A binder for this site on an ATP-binding cassette domain-containing protein from Pseudomonadota had to cover a largely nonpolar stretch of β-strands bordered by loops and charged side chains. Burying such a surface releases water, but the shapes must match, and polar groups covered along the way need new partners.

Target sequence: PVLREAALQLDAGAHVALRGASGAGKTTLLDERVVLIGQRPYLYAGSIADNIRLARPGASAALVEEAARRACVMEFAQALPRGLDTPLGSRGHGLSGGQAQRVALARLFLRDPGLILLDEPAAHLDAATQARVLDEVLAFAQGRTLLLATHADAVARRLPRQWMLEQGRLRELQPA

Starting minibinder, 66 residues: SPRNFFIGAFSQLINILRDKGDKEGLAKAEKMYNKLKKADEDDQKVAAEAFEALFEIAKEFLEKLQ

Backbone model:
């Protein structure tokens, strides 16, 4: 085998659940290469669609709808009279925590990041919705680096590698 | 390994911080990156430090953009 620079030793494309950590506070986007989504996503006064377009301002209505569907936003938005055009107040007023979180996650599907950082991305979701959203996130993350911080065992078990942060030490947990 | 994961993550973050002109974040990220490169692959304390730095630097960068 041919060894290259240290980049060959990197876990590019690794999907890791990090347990024992607490996170970034607010969700926001760094740029097209790195996405960070925290527990309390940043939403502004605009429509649901406008908030999804924060990731890609020029995205067509069809692209926004697809991103919304993948993040399970359409499940509740379809019941609203204005759908994705429904206006939100400051900081996402008008949505539950789980709904706001899904709107923020929809932004992921409009970007092409190499590195995805998620902090408790499904904390406010029931188990069935959580599974569907995580399925879409993990499918999207194939070939990309994903670090997902969570206290939920059911969420962590969906990733192939788990790390534990305790007392200033981060160690990799052994599979089963 | 956690160390190798963070080397990759910081490499990406450094490029972003440089492109966006965040001198303070870049200095912090480069310091952590160099520390990671010198650390043993199984250094649990450096890995924990890298995790905290990654989120702190990203958060601080984003707060400056507001």
């Amino acid at each position: 085998p041919v060894l290259r620079e240290a980049a060959l030793q990197l876990d590019a494309g690794a999907h890791v659940a990090l347990r024992g950590a607490s996170g970034a506070g607010k969700t926001t986007l760094l740029d097209e290469r790195v996405v960070l989504i925290g527990q309390r996503p940043y939403l502004y006064a605009g429509s649901i669609a406008d908030n999804i377009r924060l990731a890609r301002p020029g995205a067509s209505a069809a692209l926004v709808e697809e991103a919304a569907r993948r993040a399970c936003v359409m499940e509740f938005a379809q019941a609203l009279p204005r759908g994705l055009d429904t206006p939100l107040g400051s900081r996402g007023h008008g949505l539950s925590g789980g709904q706001a979180q899904r709107v923020a996650l929809a932004r992921l599907f409009l970007r092409d990041p190499g590195l995805i950082l998620l902090d408790e991305p499904a904390a406010h979701l029931d188990a069935a919705t959580q599974a569907r959203v995580l399925d879409e996130v993990l499918a999207f993350a194939q070939g990309r680096t994903l670090l997902l911080a969570t206290h939920a065992d059911a969420v962590a078990r969906r990733l192939p590698r788990q790390w534990m942060l305790e007392q200033g030490r981060l160690r990799e947990l052994q599979p089963a | 390994s956690p160390r190798n994961f963070f080397i990759g993550a910081f490499s990406q973050l450094i490029n972003i911080l440089r492109d966006k002109g965040d001198k303070e974040g870049l200095a912090k990220a480069e310091k952590m990156y160099n520390k990671l490169k010198k650390a043993d692959e199984d250094d649990q304390k450096v890995a924990a430090e890298a995790f905290e730095a990654l989120f702190e630097i990203a958060k601080e960068f984003l707060e400056k953009l507001q």

All structures and changes in binding described here came from computational prediction, and none was measured in the laboratory. In the starting model, the binder's first and third helices laid Phe5, Phe6, Phe51 and Phe55 against the target, while its Asp19 formed a salt bridge with target Arg33. Each mutant was made from the best design so far and compared with it; replacements always refer to the binder.

The first mutant, Q44I+A48G, altered the third helix. Binder Gln44 had lain along target Arg169, Leu170 and Arg171, sharing a backbone hydrogen bond with Leu170, and binder Ala48 had touched target Gly168 and Arg169. The calculation disfavored the pair and could not place the mutant reliably. Glycine removes a packing methyl and loosens helices, while isoleucine branches close to the backbone, so either could have disturbed this edge.

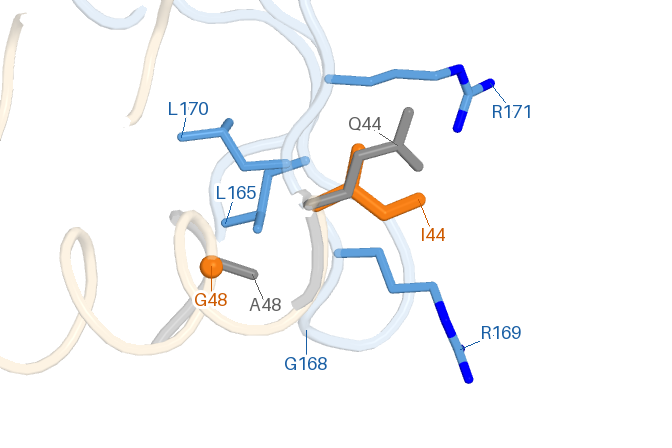
Q44I+A48G near target Gly168 to Arg171, with old side chains gray, new ones orange and target residues blue. Each close-up shows one of several predicted models, with close polar atoms joined by dashes; only those that persist from model to model count as bonds in the text.

I16A shortened a first-helix side chain that had rested on target Arg33 and Val34. It scored above the starting design and was carried forward. Ala16 kept only the Arg33 contact, and binder Gln12 now packed against target Leu115, although binder Leu62 left target Leu30. The smaller residue may have let the helix settle more comfortably.

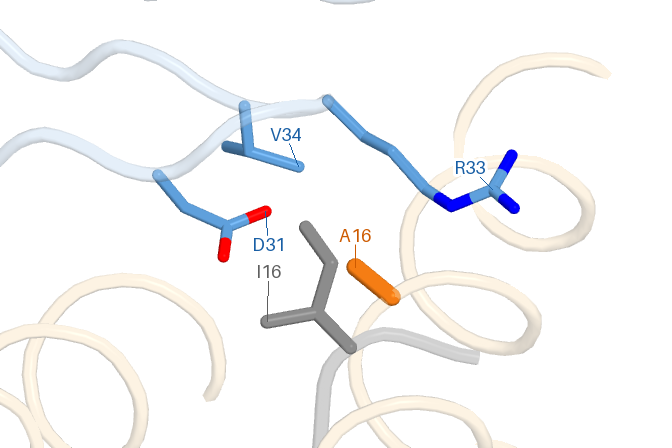
I16A beside target Asp31, Arg33 and Val34.

Y33R replaced a second-helix tyrosine that had no lasting contact with the target. The score was essentially unchanged, and the replacement was not kept. The arginine also found no partner, consistent with a position outside the interface.

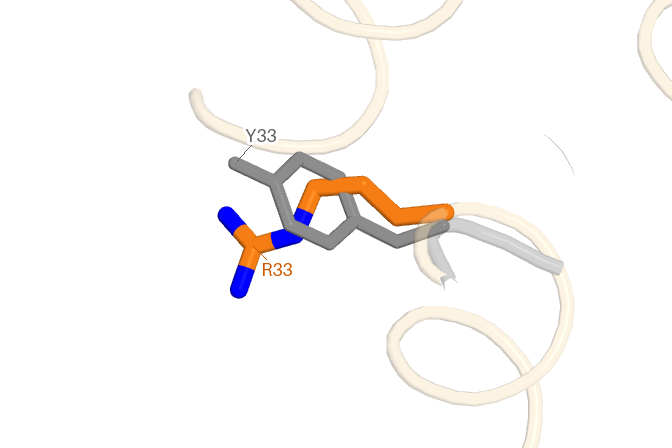
Y33R, with no target residue close enough to be drawn.

K45E reversed the charge of binder Lys45, which had packed against the similarly charged target Arg169. The mutant came out level in the prediction and was set aside. Glu45 preserved the packing and added a salt bridge, but ion pairs at an interface's rim often barely repay the cost of shedding water.

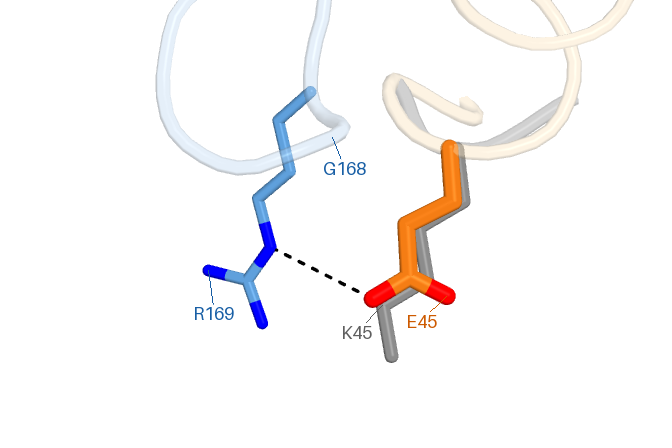
K45E next to target Gly168 and Arg169.

In Y33R+A47P+E56K, only Ala47 had touched the target consistently, at Leu170. The calculation favored this mutant, and all three replacements were retained. Pro47 still met Leu170, Arg33 and Lys56 of the binder had no steady partners, and binder Lys59 reached target Ala24. Proline may have suited the early part of the third helix while offering a compact nonpolar ring. Y33R had been neutral alone, but the individual contributions here remained unresolved.

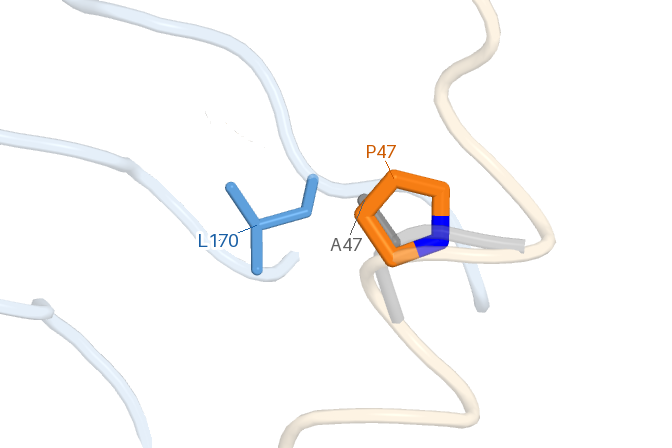
A47P against target Leu170.

P2I+E63P changed both ends of the binder: Pro2 had rested on target Trp163 and Leu170, and Glu63, in the terminal loop, on target Leu29. The pair came out ahead and became the best design so far. Ile2 extended its contacts to target Arg171 and Glu172, whereas Pro63 only grazed Leu29. Binder Ala9, Phe55 and Lys59 gained contacts with target Leu115, Leu36 and Thr27, respectively, while binder Gln12 lost hydrogen bonds and Phe55 left target Leu147. Broader coverage by isoleucine, a stiffer loop, or both could explain the gain.

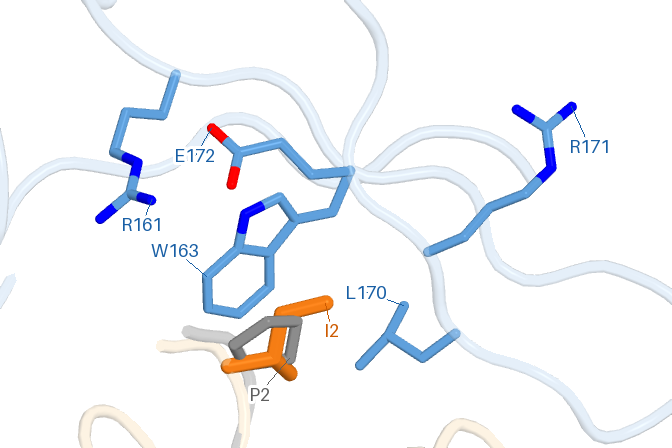
P2I beside target Trp163, Leu170, Arg171 and Glu172.

K45S+L62V+L65V trimmed three side chains. Lys45 had touched target Arg169, and Leu62 target Leu29, Asp31 and Val34. Leu65 had packed against target Thr28, Leu30 and Tyr42, with a backbone hydrogen bond to Thr28. The mutant scored far below the best design so far. The binder shifted, Ser45 and Val62 made only glancing contacts, and Val65 retained just Tyr42. The valines were probably too short to hold the loop in place, although the serine's share was unknown.

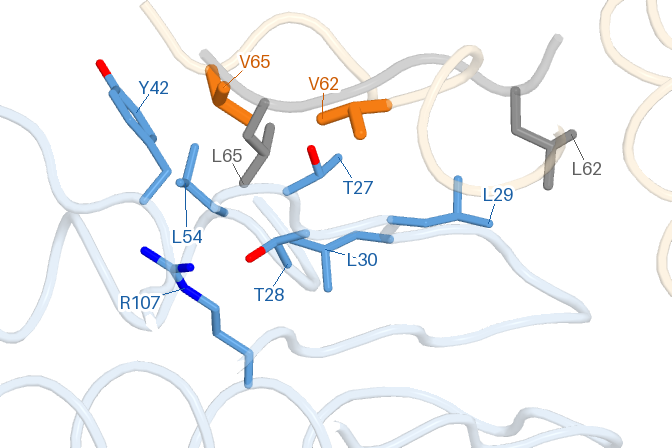
L62V and L65V near target Thr27 to Leu30 and Tyr42.

Q12V+F51M+L54F addressed the central face, where binder Gln12 had met target Gly114 and Leu115, binder Phe51 target Leu18, Ala21, Leu147 and Leu165, and binder Leu54 target Leu117. It was strongly disfavored by the calculation. In a displaced pose, Val12 made only light contacts, Met51 lost Ala21 and Leu147, and Phe54 added Leu115. Redistributing nonpolar bulk apparently spoiled the fit.

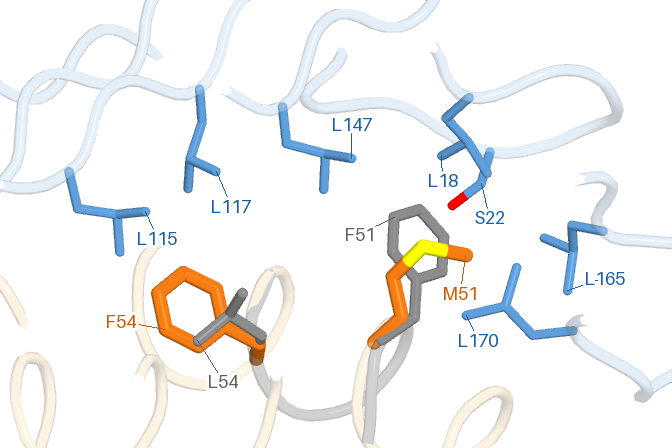
F51M and L54F among target Leu18, Leu115, Leu117, Leu147 and Leu165.

A16I+A27K restored isoleucine where Ala16 had touched target Arg33, and changed a second-helix alanine with no steady target contact. The prediction put it far behind. Ile16 regained target Val34 and Lys27 found no partner, while binder Gln12 exchanged its packing on target Gly114 and Leu115 for a hydrogen bond to Thr145. This agreed with the earlier preference for a small residue at position 16, though Lys27 may have added to the loss.

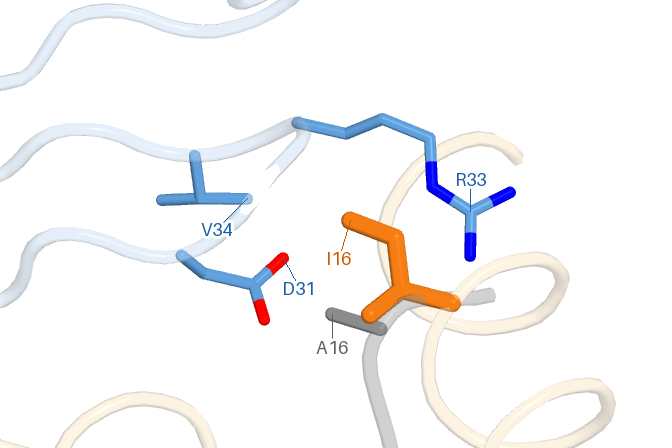
A16I beside target Asp31, Arg33 and Val34.

P63D+L65E made the terminal loop more acidic, replacing the proline that brushed target Leu29 and the leucine seated against target Thr28, Leu30 and Tyr42. The mutant scored far lower. Asp63 still brushed Leu29, but Glu65 held no steady contact, and binder Leu62 left target Val34. A carboxylate was probably a poor occupant of the leucine's largely nonpolar site.

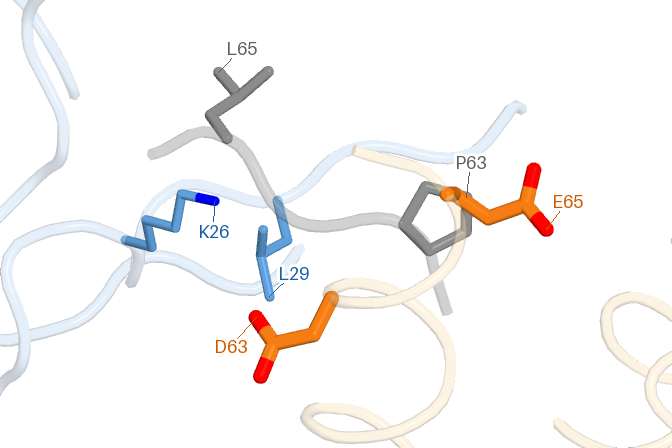
P63D+L65E near target Lys26 and Leu29, with the old binder laid onto the new pose.

In N15E+P47L, the original residues had packed against target Arg33 and Leu170, respectively. This combination was also heavily disfavored. Glu15 touched Arg33 without forming a salt bridge, Leu47 scarcely reached Leu170, and binder Asp19 came near the like charge of target Glu32. Weaker packing and repulsion may both have contributed.

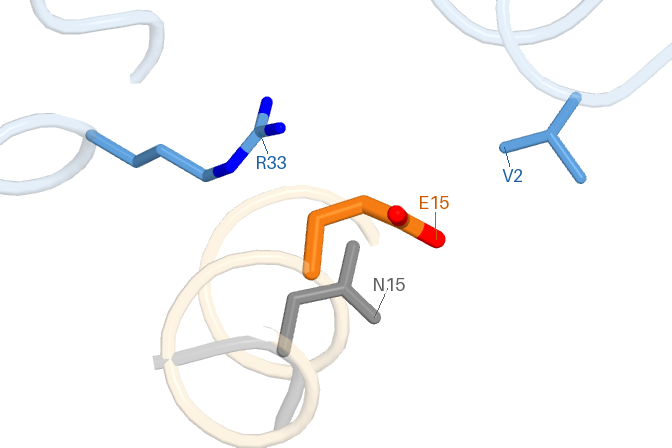
N15E near target Val2 and Arg33.

R33Y+Q44E+P63E reverted the noncontacting binder Arg33 and the lightly touching Pro63, and placed an acid where Gln44 ran along target Arg169 to Arg171. It came out behind in the prediction. Tyr33 stayed clear of the target, Glu44 kept the backbone hydrogen bond and gained a salt bridge to Arg169, and Glu63 packed on target Leu29. The contacts that binder Ala9, Phe55 and Lys59 had gained with P2I+E63P disappeared, hinting that the proline had helped organize them.

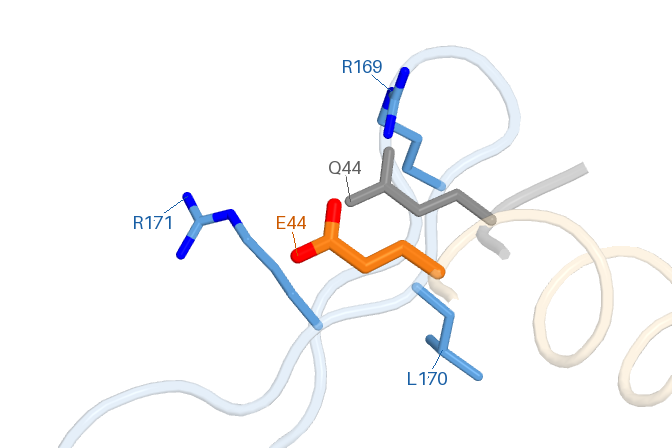
Q44E alongside target Arg169, Leu170 and Arg171.

I2E+F6W+A58F replaced Ile2 and Phe6, which had both covered target Trp163 and Leu170, and Ala58, which had grazed target Leu29. The mutant fell far below the best design so far, and no reliable binding arrangement emerged. Charge on a nonpolar patch and crowding by larger rings were both plausible causes.

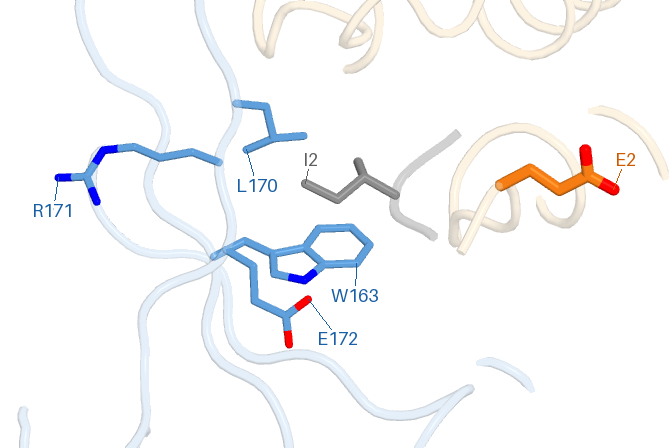
I2E near target Trp163 and Leu170 to Glu172, with the mutant laid onto the earlier design's pose.

A9M+P63A+Q66K changed Ala9, which had packed on target Leu115, together with loop residues that had lightly touched target Leu29 and Tyr42. The calculation strongly disfavored it, leaving the binder's position uncertain. Methionine may have been too long for the space under the first helix, but the loop replacements could not be excluded.

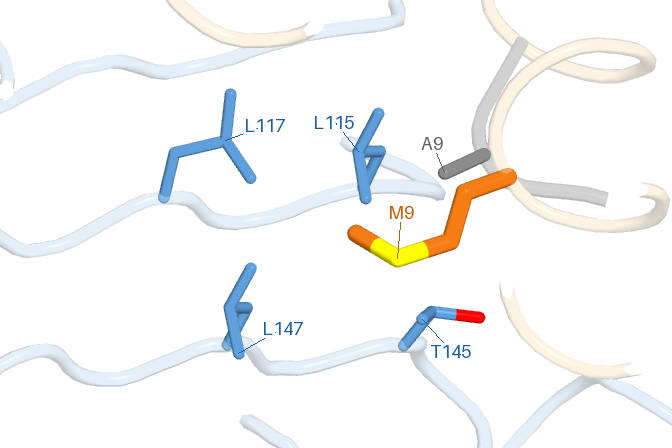
A9M near target Leu115, Leu117, Thr145 and Leu147.

E52D+L65K shortened a glutamate that had grazed target Leu165 and put a positive charge in the leucine's place beside target Thr28, Leu30 and Tyr42. It came out far behind. Asp52 lost contact, and Lys65 lay along target Thr27 to Leu29, without Leu30, Tyr42 or the backbone hydrogen bond. As with valine and glutamate, the loss was consistent with this site needing leucine's length and nonpolar tip.

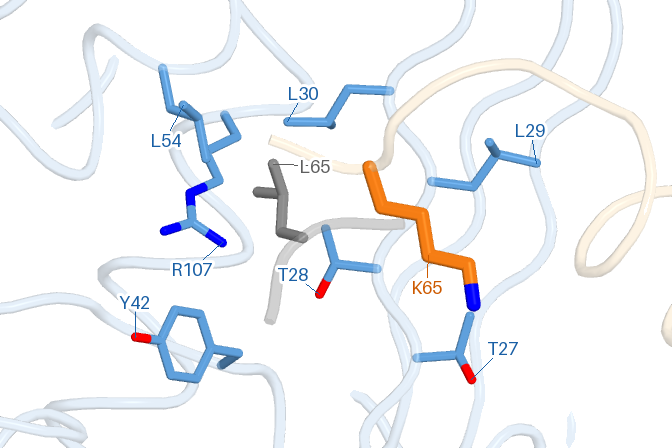
L65K near target Thr27 to Leu30 and Tyr42.

N15L+F51W replaced the asparagine beside target Arg33 and the phenylalanine set among target Leu18, Ala21, Leu147 and Leu165. The pair scored far below the best design so far. Leu15 kept the Arg33 contact, while Trp51, despite its size, lost Leu165. Together with the methionine mutant, this suggested a site shaped for a phenyl ring, although neither replacement was tested alone.

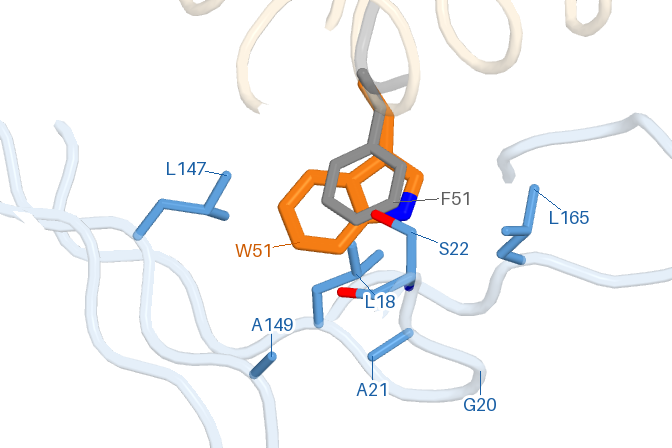
F51W among target Leu18, Ala21, Leu147 and Leu165.

P47L by itself exchanged the proline resting on target Leu170. It was disfavored, though less severely than when paired with N15E. Leu47 still packed on Leu170, but binder Phe51 moved from target Ala21 to Ser22, and binder Asp19 again approached target Glu32. The longer, more flexible side chain seemed to alter how the helices sat.

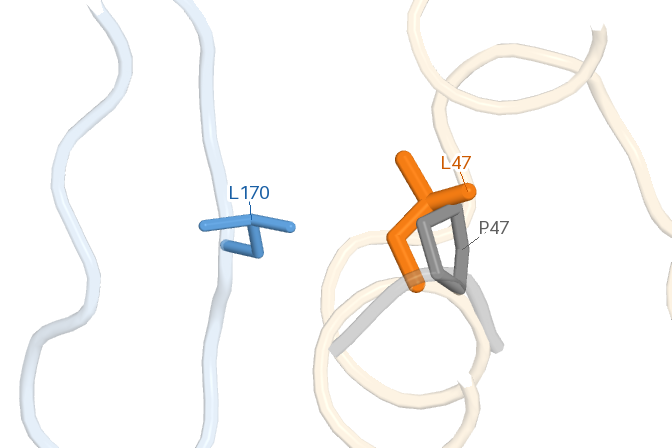
P47L against target Leu170.

Q12R+Q44F+L65D replaced Gln12, which had touched target Gly114 and Leu115, and the two residues whose backbones had bonded to target Leu170 and Thr28. The prediction placed it far behind and gave no dependable pose. Aspartate at position 65 fitted the earlier pattern, but with three contact regions altered, no single cause could be assigned.

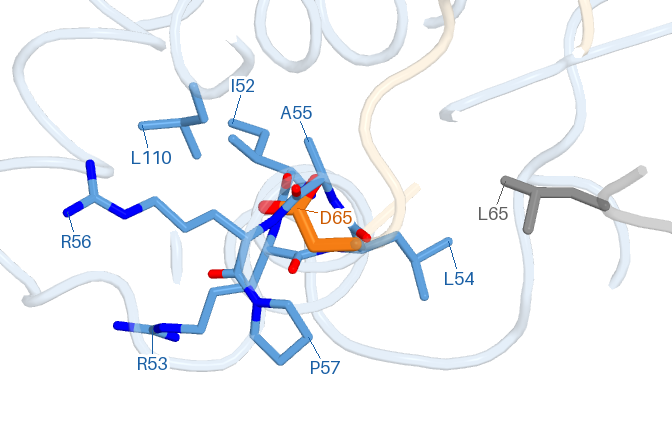
L65D near target Ile52 to Pro57 and Leu110, with the mutant laid onto the earlier design's pose.

The best design overall was P2I+I16A+Y33R+A47P+E56K+E63P, which scored far above the start and had a confidently predicted interface.

Final sequence: SIRNFFIGAFSQLINALRDKGDKEGLAKAEKMRNKLKKADEDDQKVPAEAFEALFKIAKEFLPKLQ

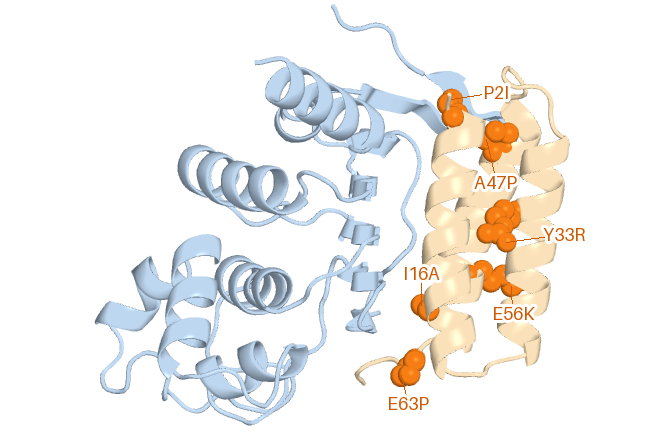
The final complex, with the target pale blue, the binder pale orange and side chains that differ from the start as orange spheres.

The predictions favored a closely fitted nonpolar face. Binder Ile2, Phe5 and Phe6 covered the region around target Trp163, Phe51 sat among target Leu18, Leu147 and Leu165, and Leu54 and Phe55 met target Leu117. In the terminal loop, binder Leu62 and Leu65 supplied further packing, and the backbones of Leu65 and Gln44 bonded to target Thr28 and Leu170. At the rim, binder Asp19 and Lys20 paired with target Arg33 and Asp31.

Single replacements supported alanine over isoleucine at binder position 16 and proline over leucine at 47. Combined mutants pointed, less directly, to a nonpolar residue at 2, a small one at 9, phenylalanine at 51, proline at 63 and leucine at 65. The calculations argued against charging or shortening residue 65, against adding bulk to the packed face, and against expecting stronger binding merely from a new salt bridge to target Arg169.